A binder to plant transmembrane protein 256 homolog, from Mesangiospermae, faced a mostly greasy, helical site. Large hydrophobic side chains stood beside small alanines, with few polar groups to fix a partner's orientation. The problem was to grip such a surface in one definite way.

Target sequence: MRMVIPTDPMLWHKVAAVSGVAALGLGTYGAHMFRPQNPRYKEIWQTASLYHLVHTAALVGAPITKRPNIFGGLLTTGIVLFSGTCYTVAYLEDRKFSSPAPIGGFAFIAAWASLLF

Starting nanobody (VHH) sequence: EVQLVESGGRLVRTGGSLRLSCAASGRTEGIIIMGWFRQAPGKEREVVAAIVPKVGATWHADFVKGRFTISRDNAKNTVYLQMNSLKPEDTAVYYCAANAIVSADSPSFYWGQGTQVTVSS

Folding the sequences together gives this model.
Amino acid sequence: MRMVIPTDPMLWHKVAAVSGVAALGLGTYGAHMFRPQNPRYKEIWQTASLYHLVHTAALVGAPITKRPNIFGGLLTTGIVLFSGTCYTVAYLEDRKFSSPAPIGGFAFIAAWASLLF
Amino acid sequence: EVQLVESGGRLVRTGGSLRLSCAASGRTEGIIIMGWFRQAPGKEREVVAAIVPKVGATWHADFVKGRFTISRDNAKNTVYLQMNSLKPEDTAVYYCAANAIVSADSPSFYWGQGTQVTVSS
């Protein structure tokens, strides 16, 4: 029996919408209100915001890809683990919780590579 | 499923070279990306390099750029990490990792057991 892979084409658009609003809010906060003691944490926040926005934009395209749930799922994983971790580390000025970020970065790369399959 | 087995870790002197291997077995046709992570004692695990085996595209972390090179041999389902100009700070357990589509529409993440690299002064 053959299954239809995409069951809700609006899923990834909805995820992108929520993530996009969050990314703009967090980006605005980072630019105007976030004043860490060590300026390196502002740089970390800015990196998180860049990756968050770029990959949120990519989520809008997930429904037209060959494997929407793979692409969308890996992008969402990357946003949560990379950008979410980087925001947390920057806000707390404490690198103690930075270990999920590399896994998030790997997930981003896997997302883009999955388009080749 | 996918199994990853690392090899090649050993003690080397500062400035030396070493080549790590990661052999993939099992349902390898769904492998999207393979890469190397490392973890020094008391430090966080960090990505070192990655490759998309199907096309050969590579990425290297800035802290190893120019010194480490990831490569592949698709006939053997193996990726390599060539490590040159080794420094004591490269001392770590090196892990092979893969993300693969195997039996479902959700990708799975796989780790090897790790191989110890020790760089002495």

Every structure described here, and every gain, loss or tie in binding, was a computational estimate rather than a measurement. Numbering ran sequentially along each chain, without an antibody scheme. Each mutant was made from the running best, initially the starting nanobody, and its mutations were carried forward only if it ranked higher.

## Mutant 1: Ile32, Val52, Asp105 and Ser106

The binder received leucine in place of both Ile32 and Val52, and asparagine in place of both Asp105 and Ser106. Ile32, in CDR1, had lain against target Ala110, Ala113, Ser114 and Phe117. Val52 had met target Ala113, Asp105 had met Ile5, and Ser106 had grazed Ile70.

As for these mutations, the binder ended up with weaker predicted binding. No reliable bound arrangement emerged, and the loss could not be assigned to any single change.

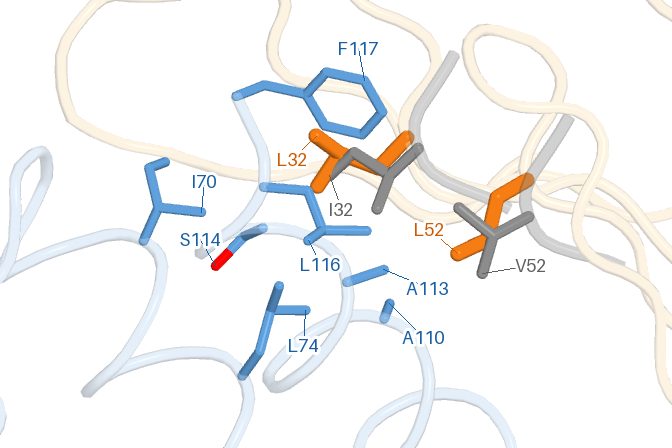
Leucine in place of Ile32 and Val52, with old side chains gray, new ones orange, and target residues including Ala110, Ala113 and Phe117 blue. Only one of the repeated predictions is pictured each time, with dashes for its possible hydrogen bonds; the text goes by what most predictions agree on, which may be fewer bonds.

## Mutant 2: Val52, Lys54, Ala98 and Asn99

This mutant had isoleucine in place of Val52, glutamine in place of Lys54, aspartate in place of Ala98 and serine in place of Asn99. The old residues had touched target Ala113, Phe117, Phe106 (faintly) and Ala110, respectively.

On this prediction, the mutations would have left binding about the same, so they were not kept. The binder sat differently: Ile52 met target Leu74 and Phe106, Gln54 met Met3 and Ile70, and the new serine hydrogen-bonded to target Thr77, while Asp98 found no steady partner. One set of contacts had apparently been traded for another of similar worth.

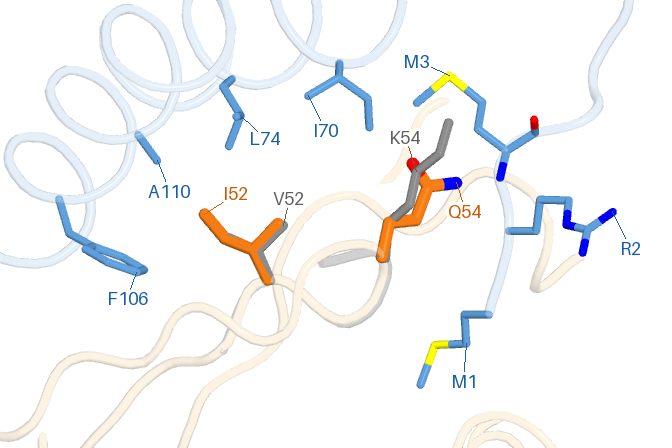
Isoleucine in place of Val52 and glutamine in place of Lys54, near target Met3, Ile70, Leu74 and Phe106, with the old binder overlaid on the new pose.

## Mutant 3: Lys54

Valine went in place of Lys54, a CDR2 residue that had rested against target Phe117.

Versus the running best, this mutant was predicted to bind worse, and it could not be placed with confidence. Lysine's long hydrocarbon stem can lie along an aromatic ring, which the short, branched valine may have failed to reach.

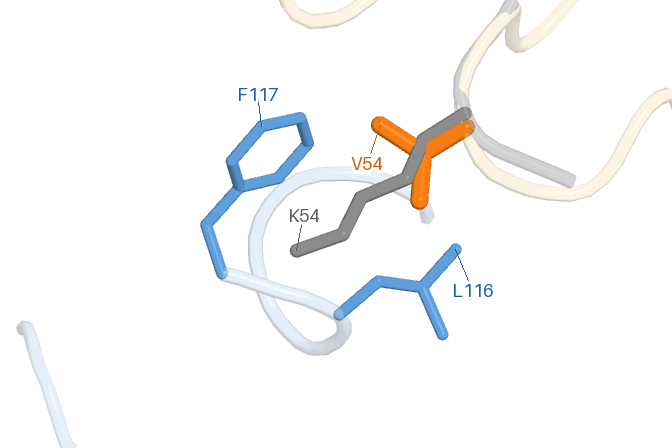
Valine in place of Lys54, overlaid on the earlier pose beside target Leu116 and Phe117.

## Mutant 4: Ala97

The mutation put phenylalanine in place of Ala97, at the base of CDR3, where the methyl group had just brushed target Phe106.

The outcome was a predicted loss of binding, with no dependable model of the complex. Aromatic rings often pair well, but there was probably too little room here for a second one.

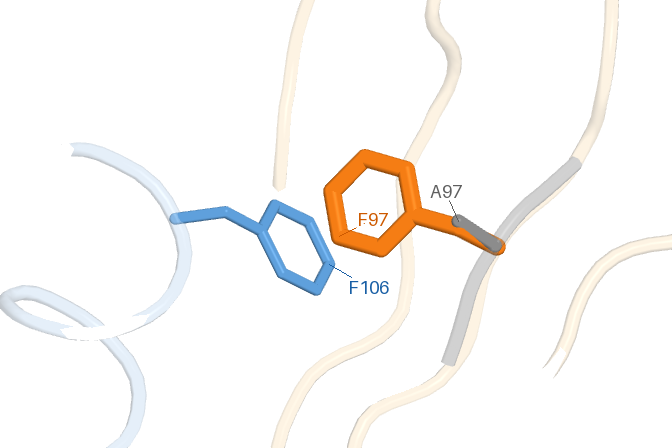
Phenylalanine in place of Ala97, overlaid on the earlier pose beside target Phe106.

## Mutant 5: Ala104

Aspartate went in place of Ala104, a CDR3 residue with no consistent target contact.

With this mutation, the binder ended up binding better in the prediction, and the mutant became the running best. Asp104 had no steady partner either, although binder Ala50 now met target Phe106. The contacts at the mutated position did not explain the gain, which may have been indirect.

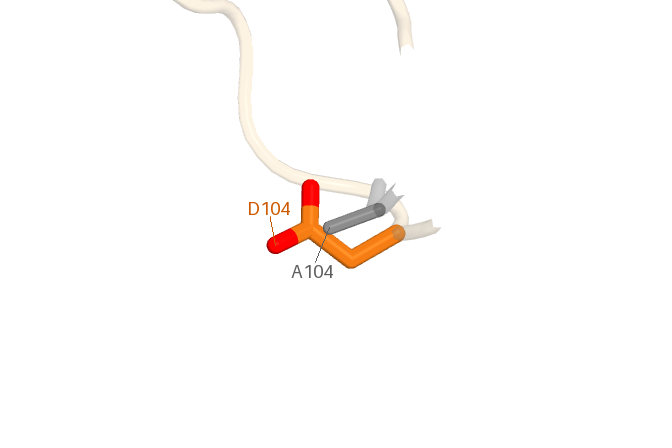
Aspartate in place of Ala104, with no target residue near enough to draw.

## Mutant 6: Ile32

This mutant carried valine in place of Ile32, shortening the side chain that covered target Ala110, Ala113, Ser114 and Phe117.

On this prediction, valine would have made binding much weaker. No convincing complex formed. Small target residues leave a shallow hollow on a helix, and losing even one carbon may have left this one underfilled.

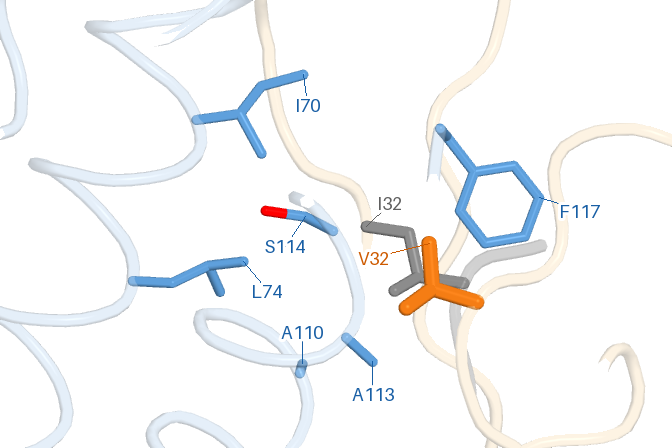
Valine in place of Ile32, near target Ala110, Ala113, Ser114 and Phe117.

## Mutant 7: Ile32

Leucine in place of Ile32, this time alone, offered the same target patch an equal volume with different branching.

Versus the running best, leucine was predicted to bind better, and it was carried forward with Asp104. It retained target Ala110, Ala113, Ser114 and Phe117, while binder Lys54 gained contact with target Leu116. Branching farther from the backbone plausibly improved the fit. This mutation had also been in mutant 1, showing how a group's result can conceal a useful member.

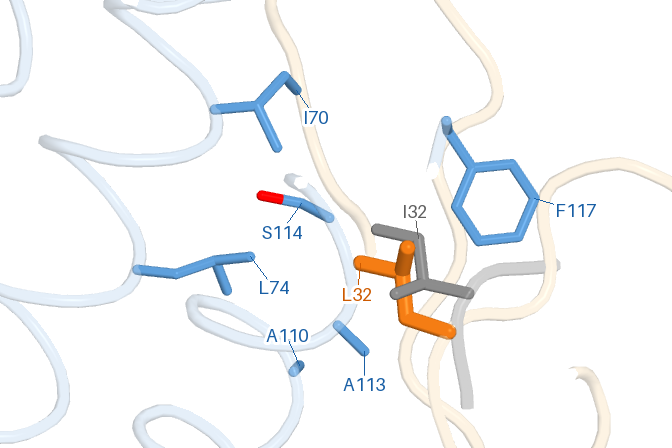
Leucine in place of Ile32, near target Ala110, Ala113, Ser114 and Phe117.

## Mutant 8: Ile33, Gly35, Ser103 and Asp105

The binder took proline in place of Ile33, alanine in place of Gly35, threonine in place of Ser103 and isoleucine in place of Asp105. Ile33 had pressed against target Phe106, Ile109 and Ala110. Gly35 and Ser103 had skimmed target Phe106 and Ile70, respectively, and Asp105 by now lay against target Asn69.

The outcome was a computed loss of binding. In a different orientation, Pro33 met target Leu74, Phe106 and Ala110, and Ile105 met Val15. Ala35 only grazed target Ile103, as Thr103 did Thr7 and Leu11. The new arrangement presumably fitted less well, though no one mutation could be blamed.

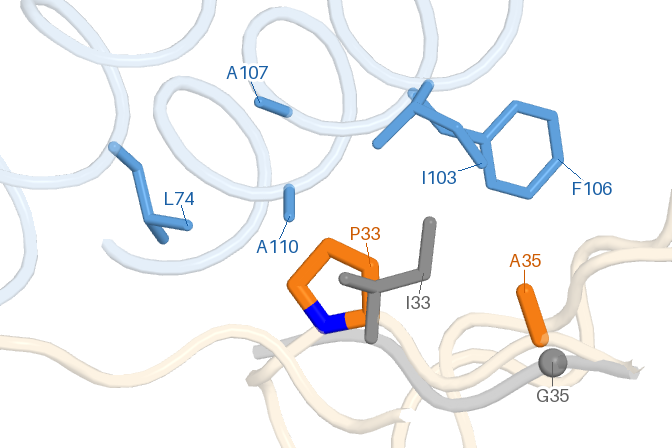
Proline in place of Ile33 and alanine in place of Gly35, near target Leu74, Ile103, Phe106 and Ala110, with the old binder overlaid on the new pose.

## Mutant 9: Asp105

Arginine in place of Asp105 reversed the charge of the CDR3 residue touching target Asn69.

As for arginine, the binder ended up with far weaker predicted binding and no trustworthy placement. The longer side chain may not have fitted, or its positive charge may have been unwelcome near target Arg67.

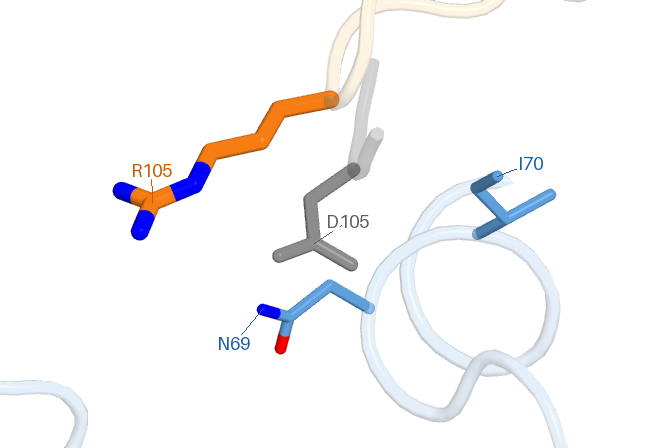
Arginine in place of Asp105, beside target Asn69 and Ile70.

## Mutant 10: Ala50

Methionine went in place of Ala50, the CDR2 residue that had come to rest on target Phe106.

On this prediction, methionine would have weakened binding greatly. The complex could not be modelled confidently. Since a methyl group already reached the target's ring, a longer chain probably crowded it.

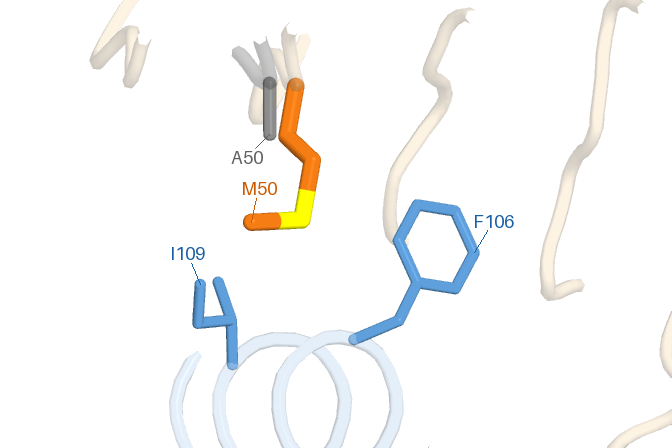
Methionine in place of Ala50, beside target Phe106 and Ile109.

## Mutant 11: Asp105

Serine in place of Asp105 put a shorter, neutral group where the binder met target Asn69.

Versus the running best, this mutant was expected to bind far worse. Serine only brushed target Ile70, and the binder shifted. Its Leu32 lost target Ala113, its Lys54 lost Leu116, and its Glu44 lost a hydrogen bond to target Ser99. Aspartate thus seemed to help hold the wider interface in register.

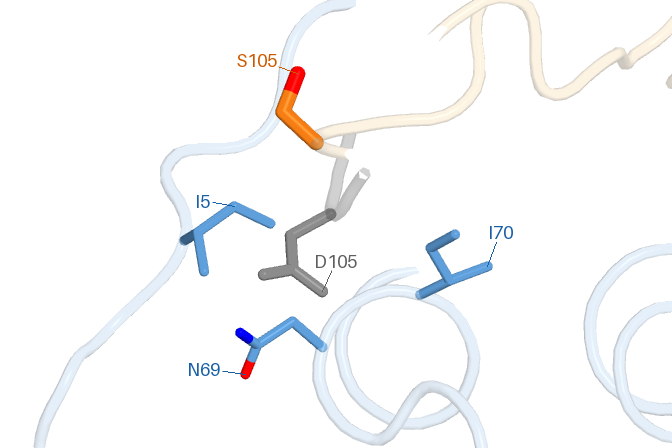
Serine in place of Asp105, near target Ile5, Asn69 and Ile70.

## Mutant 12: Leu32

The mutation set phenylalanine in place of Leu32, which had nestled among target Ala110, Ala113, Ser114 and Phe117.

The outcome was a large predicted loss of binding, without a credible bound structure. Taken with the valine result, this suggested a narrow size window: isoleucine and leucine fitted, whereas a rigid ring was too bulky.

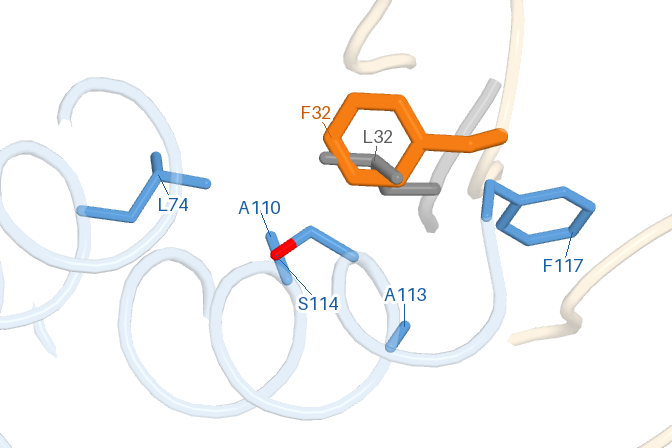
Phenylalanine in place of Leu32, near target Ala110, Ala113, Ser114 and Phe117.

## Mutant 13: Asp105

Asparagine in place of Asp105 removed the charge beside target Asn69 while roughly preserving the shape.

As for asparagine, the binder ended up with about the same predicted affinity, so aspartate stayed. Asn105 merely skimmed target Ile70. Binder Trp111 gained target Ile103, while Ala50 lost Phe106. Set against serine and arginine, the tie suggested that size and polar shape mattered more than negative charge.

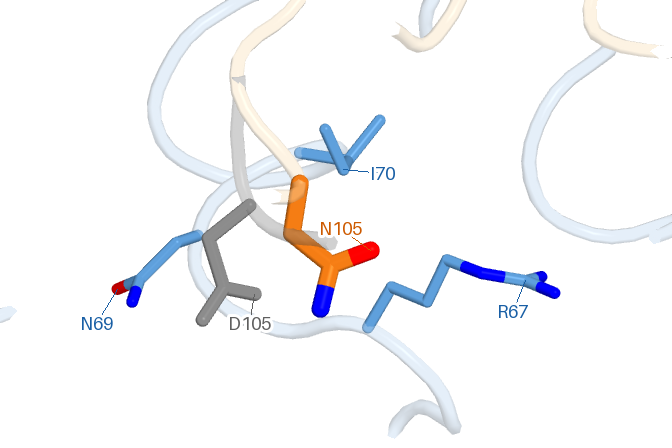
Asparagine in place of Asp105, near target Arg67, Asn69 and Ile70.

## Mutant 14: Gly35

Glutamine went in place of Gly35, which had made only glancing contact with target Phe106.

On this prediction, glutamine would have made binding far weaker, and no clear docking arrangement remained. Glycine's lack of a side chain probably left space that the target's ring needed.

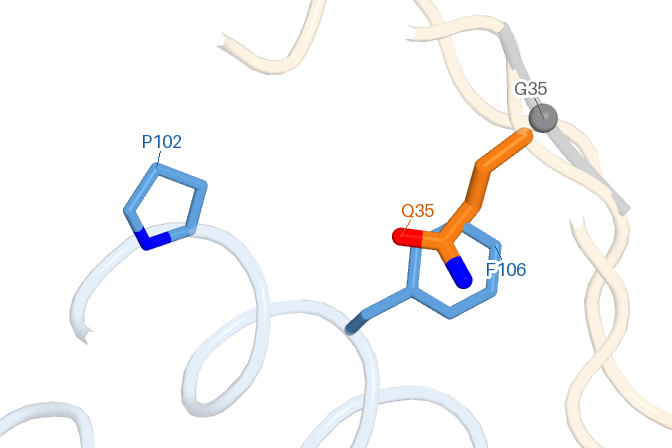
Glutamine in place of Gly35, overlaid on the earlier pose beside target Pro102 and Phe106.

## Mutant 15: Asn99

This mutant had isoleucine in place of Asn99, a CDR3 residue that had leaned on target Ala110.

Versus the running best, isoleucine was predicted to bind far better, and it joined Leu32 and Asp104. It contacted target Phe106 and Ala107 as well as Ala110. Burying an amide against nonpolar groups costs hydrogen bonds to water, so a hydrocarbon likely removed that penalty while covering more surface.

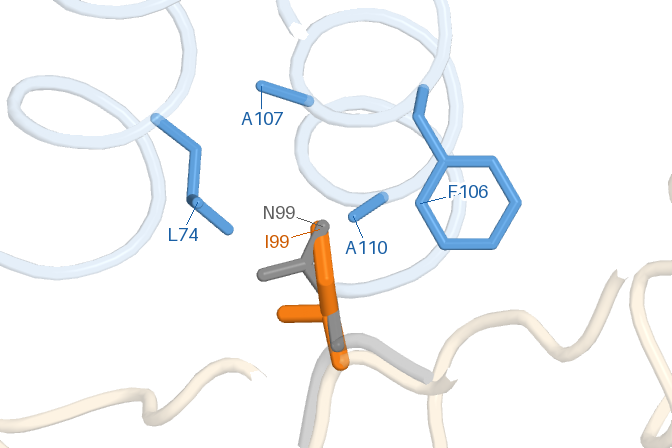
Isoleucine in place of Asn99, near target Leu74, Phe106, Ala107 and Ala110.

## Mutant 16: Ile33, Asp104, Pro107 and Phe109

The binder received alanine in place of both Ile33 and Pro107, proline in place of Asp104, and leucine in place of Phe109. Ile33 had touched target Phe106, Ile109 and Ala110, and Pro107 had touched Leu74. Asp104 had by now formed a salt bridge with target Arg67, and Phe109 had covered target Ile103 and Phe106.

The outcome was a predicted gain in binding, and all four mutations were kept. Ala33 retained target Phe106 and Ala110, and Leu109 retained Phe106. Pro104 only grazed target Arg67 and Ile70, as Ala107 did Ile70 and Leu74, while binder Val55 gained target Leu116. Smaller side chains may have let the surfaces settle together, but individual contributions could not be separated.

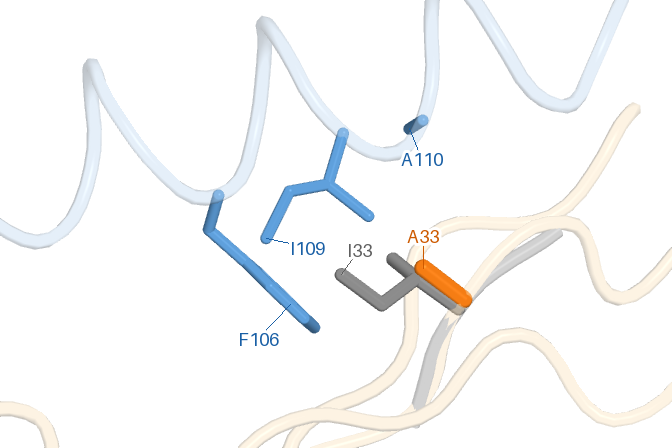
Alanine in place of Ile33, beside target Phe106, Ile109 and Ala110.

## Mutant 17: Glu29, Ala33, Lys54 and Ile99

Methionine went in place of both Glu29 and Ala33, tryptophan in place of Lys54, and leucine in place of Ile99. Glu29 had brushed target Phe117, Lys54 had lain on Leu116 and Phe117, and Ala33 and Ile99 had each met target Phe106 and Ala110.

With this set, the binder ended up binding far worse in the prediction. Met33 added target Ile109 and Trp54 kept lysine's partners, but Met29 only skimmed target Arg67 and Phe117, as Leu99 did Leu74 and Ala110. The binder shifted, bringing its Trp59 onto target Phe106 and its Asp105 onto Arg67, which also hydrogen-bonded to the backbone of binder Pro104. Meanwhile, framework Phe37 lost target Pro102 and Phe106, and Glu44 lost target Ser99. Added bulk may have levered the framework away, though no mutation was isolated.

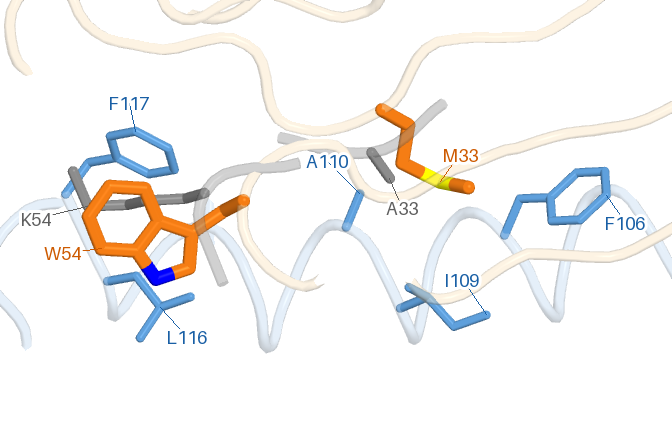
Methionine in place of Ala33 and tryptophan in place of Lys54, near target Phe106, Ile109, Leu116 and Phe117.

## Mutant 18: Ala97

Tyrosine went in place of Ala97, which now sat directly against target Phe106.

On this prediction, tyrosine would have made binding weaker, so alanine stayed. The new ring reached target Ile103 as well as Phe106, but wider contact did not mean a better fit. As with phenylalanine here, crowding was a plausible cause.

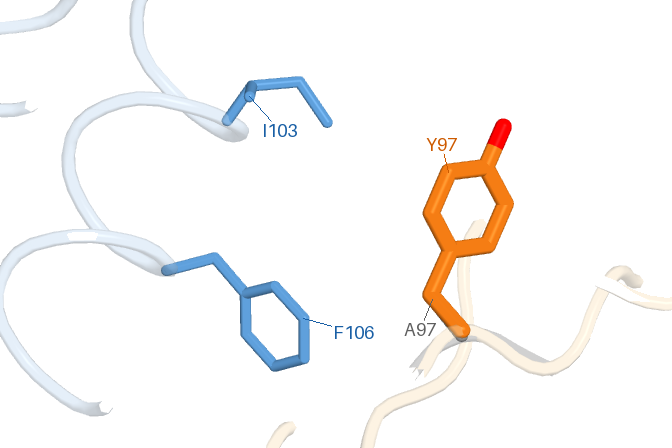
Tyrosine in place of Ala97, beside target Ile103 and Phe106.

## What the predictions favored

The best design overall was mutant 16, predicted to bind far better than the start. It carried Leu32, Ala33, Ile99, Pro104, Ala107 and Leu109.

Final sequence: EVQLVESGGRLVRTGGSLRLSCAASGRTEGILAMGWFRQAPGKEREVVAAIVPKVGATWHADFVKGRFTISRDNAKNTVYLQMNSLKPEDTAVYYCAAIAIVSPDSASLYWGQGTQVTVSS

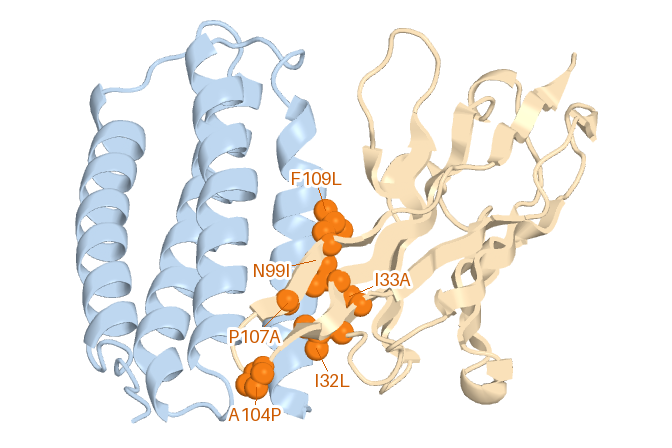
The whole final complex, with the target pale blue, the binder pale orange, and side chains that differ from the start as orange spheres.

The predictions favored a roomy hydrophobic cradle for target Phe106, lined by binder Ala33, Phe37, Ala50, Ala97, Ile99 and Leu109. Isoleucine at binder position 99 gave the largest computed gain, while positions 35, 50 and 97 did best left small. Farther along the helix, leucine at binder position 32 best suited target Ala110, Ala113, Ser114 and Phe117.

Around this core, binder Val52, Lys54 and Val55 supplied hydrocarbon surface to target Ala113, Leu116 and Phe117, and binder Ile101 spanned Arg67, Ile70 and Phe117. Framework Phe37 and Val47 covered target Pro102. Hydrogen bonds joined binder Glu44 to target Ser99 and binder Asp105 to target Asn69, with asparagine an acceptable alternative at position 105.

The changes to avoid, on these predictions, were bulk at binder positions 35, 50 and 97, valine or phenylalanine at 32, valine at 54, and serine or arginine at 105. The favored binder offered medium-sized aliphatic side chains to the target's alanines, left room for its Phe106, and kept well-sized polar groups at the rim.